Designing a minibinder against a DNA-binding protein from Actinomycetota

Target sequence: MSTAALETEQTVALFERIDTLEDVAQRVDEGDRVKLQRVVREELAASPPVRPVAAARVLDLSEKTIRTWVAEGVLQRADTQSPRLLLDTNVLHAVANIVKELRAAGQTRALLDEVHRRLVDATWLERDDLADSLSQMCRGDLTVRIPKSD

Starting binder: SEEEERERKKRAANAVIYKIKKLKEENPKYDELYLELAKIKIKFGNSPEFFDKVMKAVAKYGIEVTLKQ

Computed backbone of the complex, before any changes:
């Protein structure tokens, strides 16, 4: 088995483990969920950047589609010195979860557009920490200056 | 304290992301920036460098952010 094939199988196995951990995390109380989410975060942090063929296996898409999604900004090139395309594992993980949710809901068309929308969707950013963030703005703790149209 | 300052910076970065969301609704030139910010939140949202990464991204667009001491 080539080095590339071994790396692909390791990545697929990693994402299968993460999927299992996250599936269980949805059924447990918050204390246990936080522990499982920490393990997922640690596994992702330890993972090397992902080859397009491995990402294709993880997302169940063609490599051509993977390259299109990188070009459209939905997937992200990892910050490495390699001239080969390698993908950021954190963005890949987020996209994989969105794809899973969309497929479970029966979405099979325009998947790229819907994943793009979900990545930038306000509901993705609507959390308790956003409410605190907006409160900080209201108290005047933060000033954002936007350049004029000139 | 350092913990309180880190939390204030995290909240500030989230607020900046929200503000850019509103800007892109009115000006499509910010679509790419907002996507970049969403990816920063995915990668760094709970880490100490989250605020700095957000500030670096918005600075490319000339947006100034000041956190009151």
């Amino acid at each position: 088995m080539s080095t590339a094939a071994l790396e692909t199988e390791q990545t697929v196995a990693l994402f299968e483990r993460i999927d299992t951990l996250e599936d269980v995390a949805q059924r447990v109380d918050e204390g246990d969920r936080v522990k499982l989410q920490r393990v997922v975060r640690e596994e992702l942090a330890a993972s090397p950047p992902v080859r397009p063929v491995a990402a294709a296996r993880v997302l169940d898409l063609s490599e051509k589609t993977i390259r299109t999604w990188v070009a459209e900004g939905v997937l992200q090139r990892a910050d490495t010195q390699s001239p080969r395309l390698l993908l950021d594992t954190n963005v890949l993980h987020a996209v994989a979860n969105i794809v899973k949710e969309l497929r479970a809901a029966g979405q099979t068309r325009a998947l790229l557009d819907e994943v793009h929308r979900r990545l930038v969707d306000a509901t993705w950013l609507e959390r308790d920490d956003l409410a605190d963030s907006l409160s900080q703005m209201c108290r005047g703790d933060l000033t954002v200056r936007i350049p004029k149209s000139d | 304290s350092e913990e309180e300052e880190r939390e204030r910076k995290k909240r500030a970065a989230n607020a900046v992301i929200y503000k850019i969301k509103k800007l892109k609704e009115e000006n499509p030139k910010y679509d790419e920036l907002y996507l970049e910010l969403a990816k920063i939140k995915i990668k760094f949202g709970n880490s100490p460098e989250f605020f700095d990464k957000v500030m670096k991204a918005v600075a490319k667009y000339g947006i100034e952010v000041t956190l009151k001491q």

All structures here are computer models, and every effect on binding is predicted from them rather than measured.

1. K39G/K68T makes predicted binding much weaker than that of the starting design, our first template. Binder Lys39, in helix 2, hydrogen-bonds to the backbone of target Gly73 and lies against Gln76 and Val91. Binder Lys68, near the C-terminus, makes a backbone hydrogen bond with target Asp141. The mutant has no reliable bound structure. Glycine removes a side chain and tends to destabilize helices, so K39G is a plausible cause, but the two mutations cannot be separated. The template is unchanged.

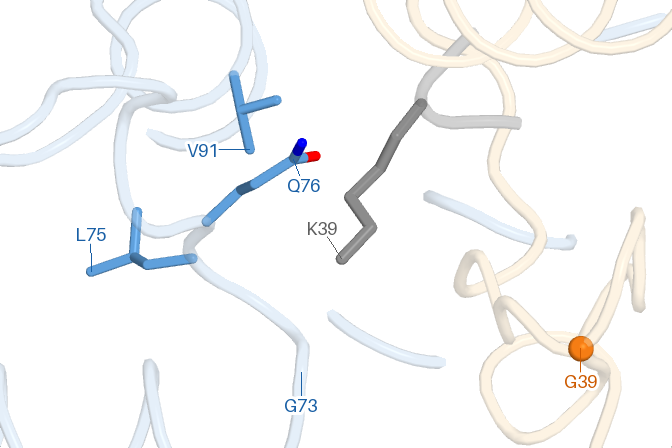
K39G on the template's pose near target Gly73, Gln76 and Val91, with the old side chain gray, the new one orange and target residues blue. Throughout, dashed lines are the polar contacts of just the one model drawn; a bond that most other predictions lack is treated as absent in the text.

2. With A38M, predicted affinity falls. Binder Ala38, in helix 2, only grazes target Leu119 and Trp124, and with methionine there the model cannot place the binder with confidence. Light contact does not guarantee spare room: the longer side chain may crowd the spot where the helix meets the target. Alanine stays.

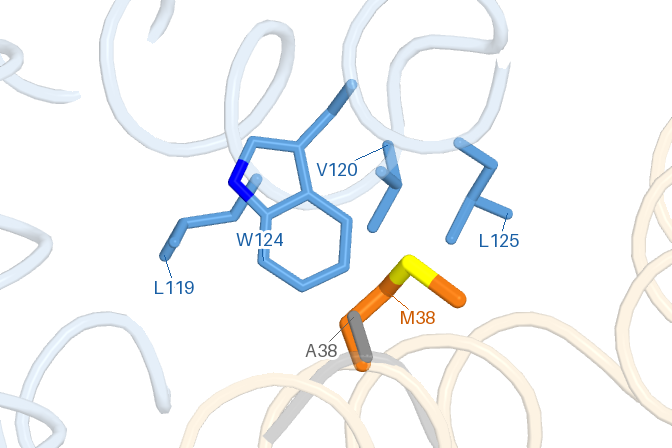
A38M overlaid on the template's pose, with target Leu119, Val120 and Trp124.

3. Computed binding goes down sharply for K43E. In the template, Lys43 of binder helix 2 forms a salt bridge with target Asp88 and touches Val91. The mutant yields no dependable pose. Reversing the charge would put two carboxylates close together, probably turning an attraction into a repulsion, and we keep the lysine.

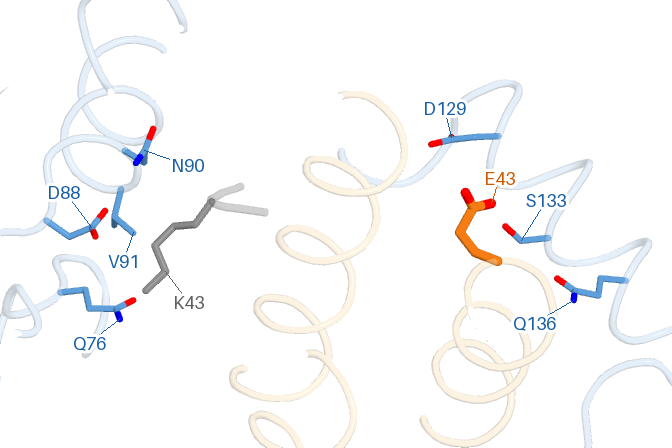
K43E on the template's pose, near target Asp88, Asn90 and Val91.

4. K19L/I42V is predicted to be strongly advantageous. In binder helix 1, Leu19 meets target Val144 as the lysine did, but offers a wholly nonpolar side chain. In helix 2, Ile42 lay against target Asn90, Val91, Ala94 and Trp124, whereas Val42 sits against Gly73, Val74 and His116, because the binder has shifted. Binder Tyr18 now reaches target Trp124, Tyr34 trades its contact with target Val120 for a hydrogen bond to Asp121, and Leu35 moves from target Gly73 to Asp113. Binder Lys39 loses its hydrogen bond to target Gly73. The gain may come from this new seating as a whole, and neither mutation can be credited alone. The double mutant becomes the template.

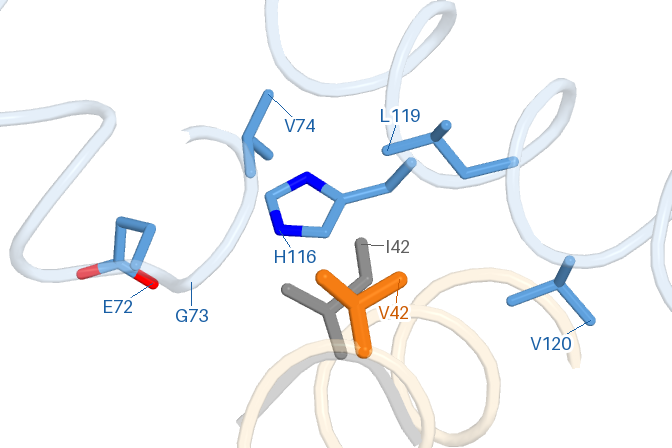
I42V with the old binder laid onto the new pose, among target Gly73, Val74, His116 and Leu119.

5. I63D brings a large fall in predicted affinity. Binder Ile63 lies in the loop just before the binder's strand, resting against target Ile146. With aspartate, the bound arrangement becomes uncertain. A charged group is costly to bury against a hydrocarbon side chain, which likely explains the loss. The template keeps Ile63.

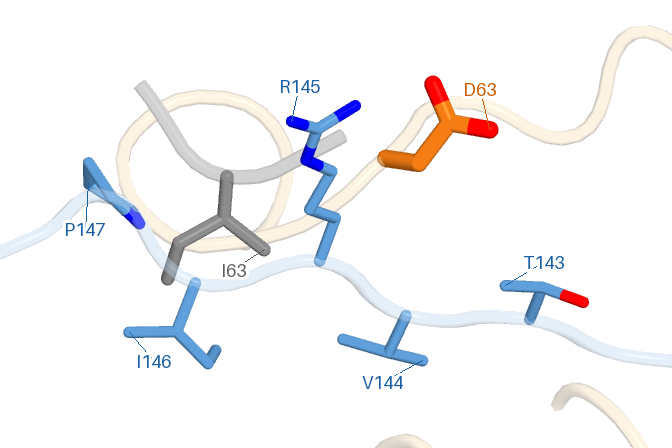
I63D on the template's pose, beside target Val144, Arg145, Ile146 and Pro147.

6. Predicted binding is far weaker with Y30K. Binder Tyr30, in helix 2, makes only glancing contact with target Ile146 and Pro147, and no trustworthy complex emerges for the mutant. So little contact hardly explains so large an effect. The ring may support the binder's own fold, or lysine may suit these nonpolar neighbors poorly. The mutation is dropped.

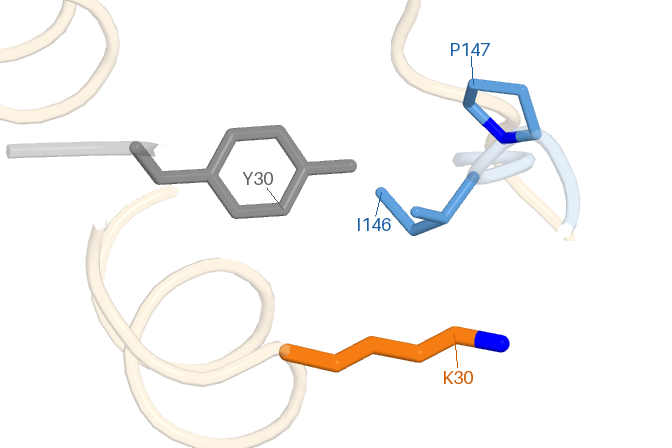
Y30K overlaid on the template's pose, with target Ile146 and Pro147.

7. For A12S, computed binding goes up. Position 12 is in binder helix 1 and touches target Leu142 as either alanine or serine. The only other change is the loss of a backbone hydrogen bond between binder Arg8 and target Gln136, so the contacts do not account for the gain. Serine remains small while adding a hydroxyl, which may suit a spot near the polar Gln136. Ser12 joins the template.

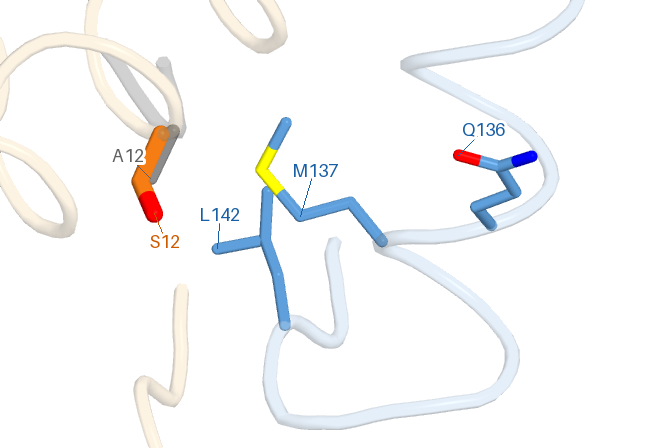
A12S with target Gln136, Met137 and Leu142.

8. L35Y is predicted to be severely damaging. Binder Leu35, in helix 2, lies against target Asp113 and Arg117. Tyrosine keeps both contacts and adds a hydrogen bond to target Glu114, while binder Tyr34 gains a contact with target Arg117. These additions do not explain the result, though the bulky ring may strain the fit between the helices. Note that more contacts need not mean stronger predicted binding. Leucine is retained.

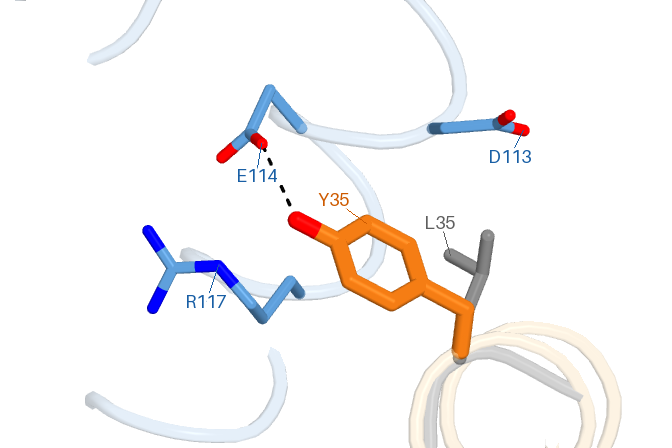
L35Y next to target Asp113, Glu114 and Arg117.

9. Predicted affinity falls with S12A/V42I, which restores two starting residues. Binder Ala12 still touches target Leu142 and makes a backbone hydrogen bond to Gln136. Binder Ile42 keeps the valine's contacts with target Gly73, Val74 and His116 and also reaches Leu119 and Val120, and binder Lys43 gains a hydrogen bond to the backbone of target Ala71. Again the added contacts do not explain a loss. Mutant 7 already favors serine over alanine, so position 12 could be responsible, and the effect of isoleucine alone stays open. The template keeps Ser12 and Val42.

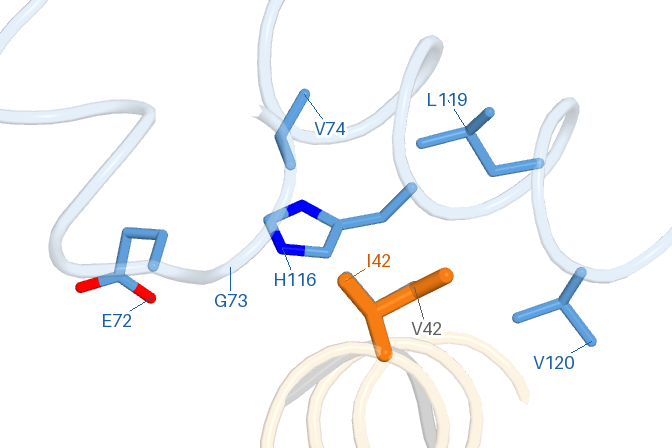
V42I among target Gly73, Val74, His116, Leu119 and Val120.

10. Y61L/T66S leaves computed binding about level. Position 61, in binder helix 3, only brushes target Pro147 with either side chain. Position 66, in the binder's strand, pairs with target Thr143 through a backbone hydrogen bond, which serine makes just as threonine does. That is presumably why the pair is accepted, since neither position engages the target much through its side chain. With no gain, the template stands.

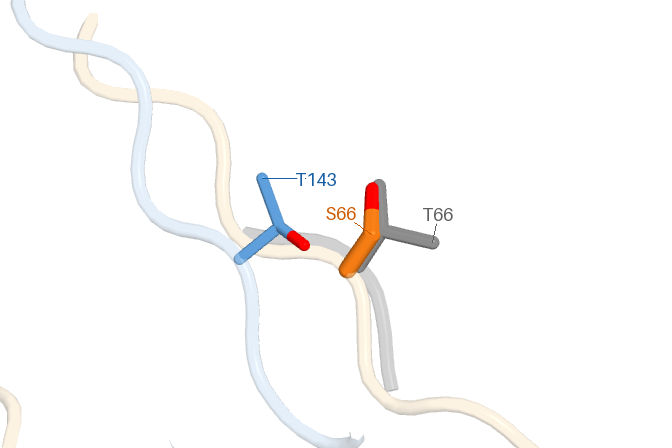
T66S opposite target Thr143.

11. Y34H makes predicted binding much weaker. Tyr34, in binder helix 2, hydrogen-bonds to both Asp121 and Trp124 of the target. With histidine, the model settles on no convincing pose. Histidine can also form hydrogen bonds, but it is shorter and probably cannot reach the same partners. Tyrosine stays.

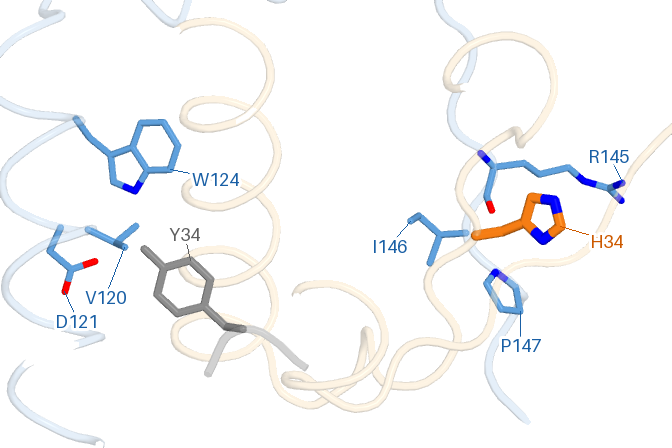
Y34H on the template's pose, near target Val120, Asp121 and Trp124.

12. Predicted affinity rises with K21Y. Binder position 21, in helix 1, contacts target Trp124 both before and after the mutation. The partner is the same, so the likely difference is the quality of the contact: a flat aromatic ring can cover the indole with less loss of freedom than a flexible, charged lysine. This mutant is the new template.

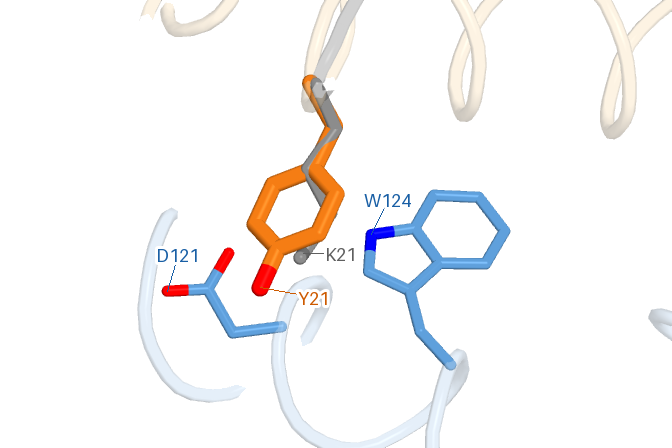
K21Y with target Asp121 and Trp124.

13. G62Y sends computed binding far down. Binder Gly62 sits in the loop between helix 3 and the strand, in faint contact with target Arg145 and Pro147. The mutant cannot be positioned reliably. Glycine permits backbone angles that other residues resist, so tyrosine may distort the turn into the strand, or it may simply not fit. We keep the glycine.

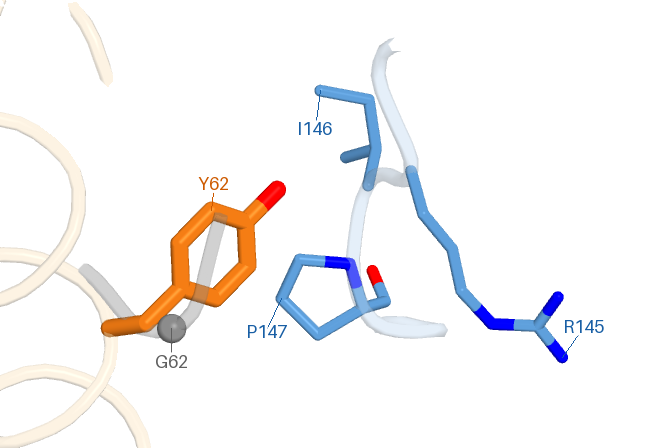
G62Y overlaid on the template's pose, with target Arg145, Ile146 and Pro147.

14. I17V is predicted to be tolerated, with no real gain or loss. In binder helix 1, valine touches target Trp124 as isoleucine does, while farther away binder Glu64 loses its packing against target Arg145. The extra carbon of isoleucine appears to matter little here. The template continues with Ile17.

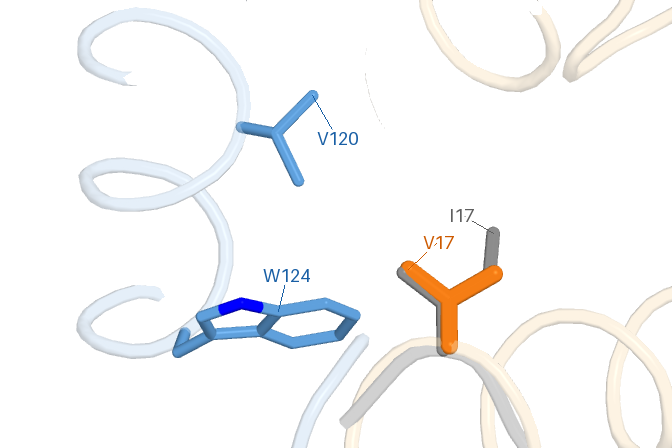
I17V beside target Val120 and Trp124.

15. With Y34F/L67Y, predicted affinity falls steeply. Lacking the hydroxyl, binder Phe34 gives up the hydrogen bonds to target Asp121 and Trp124 and lies against Arg117 and Val120 instead. In the binder's strand, Tyr67 touches target Leu142 as the leucine did, and binder Tyr30 gains a contact with target Ile146. The lost hydrogen bonds are an attractive explanation, consistent with mutant 11, but the larger residue at 67 may share the blame. Neither mutation is kept.

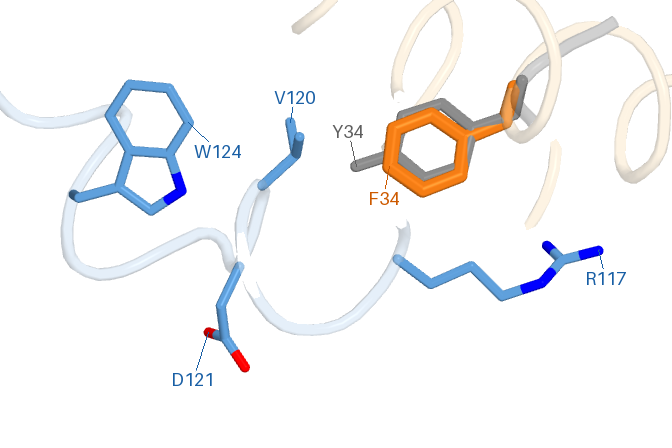
Y34F among target Arg117, Val120, Asp121 and Trp124.

16. Predicted binding is essentially unchanged by V42T. Binder Val42 nestles against target Gly73, Val74, His116 and Leu119. Threonine, similar in shape, keeps the His116 contact and forms hydrogen bonds to His116 and the backbone of target Glu72. The polar gains seem to offset the lost nonpolar packing, and valine remains in the template.

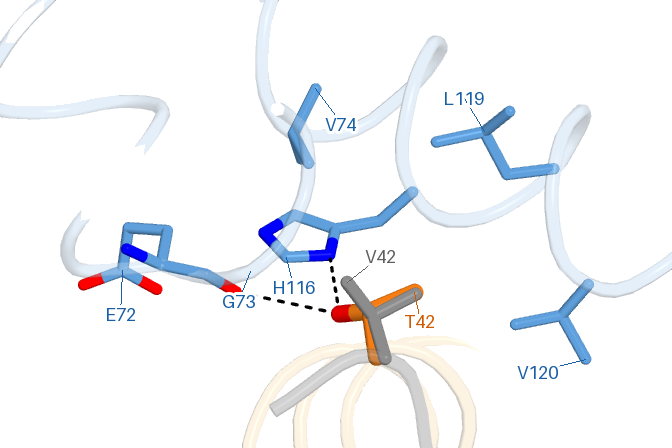
V42T with target Glu72, Gly73, Val74, His116 and Leu119.

The best design overall is mutant 12. It carries A12S/K19L/K21Y/I42V, has a confidently modelled interface, and is predicted to bind far more strongly than the starting design.

Final binder: SEEEERERKKRSANAVIYLIYKLKEENPKYDELYLELAKIKVKFGNSPEFFDKVMKAVAKYGIEVTLKQ

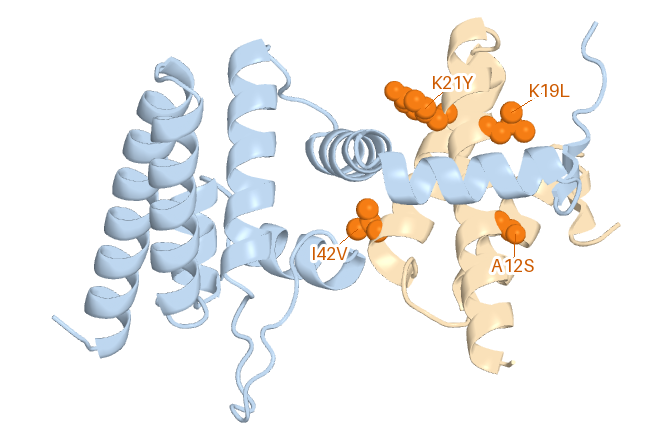
The final complex, with the target pale blue, the binder pale orange and side chains that differ from the start as orange spheres.

What does this target want? Along target residues 141 to 146, the predictions favor a paired strand with nonpolar support. Binder Glu64, Thr66 and Lys68 make backbone hydrogen bonds to target Arg145, Thr143 and Asp141. Beside them, binder Leu67 covers target Leu142, Leu19 and Val65 cover Val144, and Leu23 and Ile63 cover Ile146. Nearby, serine is preferred to alanine at binder position 12, and in the final model it hydrogen-bonds to target Gln136.

Around target Trp124, the predictions favor aromatic and nonpolar side chains: binder Tyr18, Tyr21 and either isoleucine or valine at 17, with Tyr34 hydrogen-bonding to target Asp121 and Trp124. Farther along that target helix, they favor modest size, with leucine at binder position 35, alanine at 38 and valine or threonine at 42. Binder Lys39 adds a salt bridge to target Asp113.

The predictions argue against bulkier residues at binder positions 35, 38 and 62, against aspartate at 63 or lysine at 30, and against replacing Tyr34. Glutamate at 43 is also disfavored, although that result and the one at 38 come from the starting pose.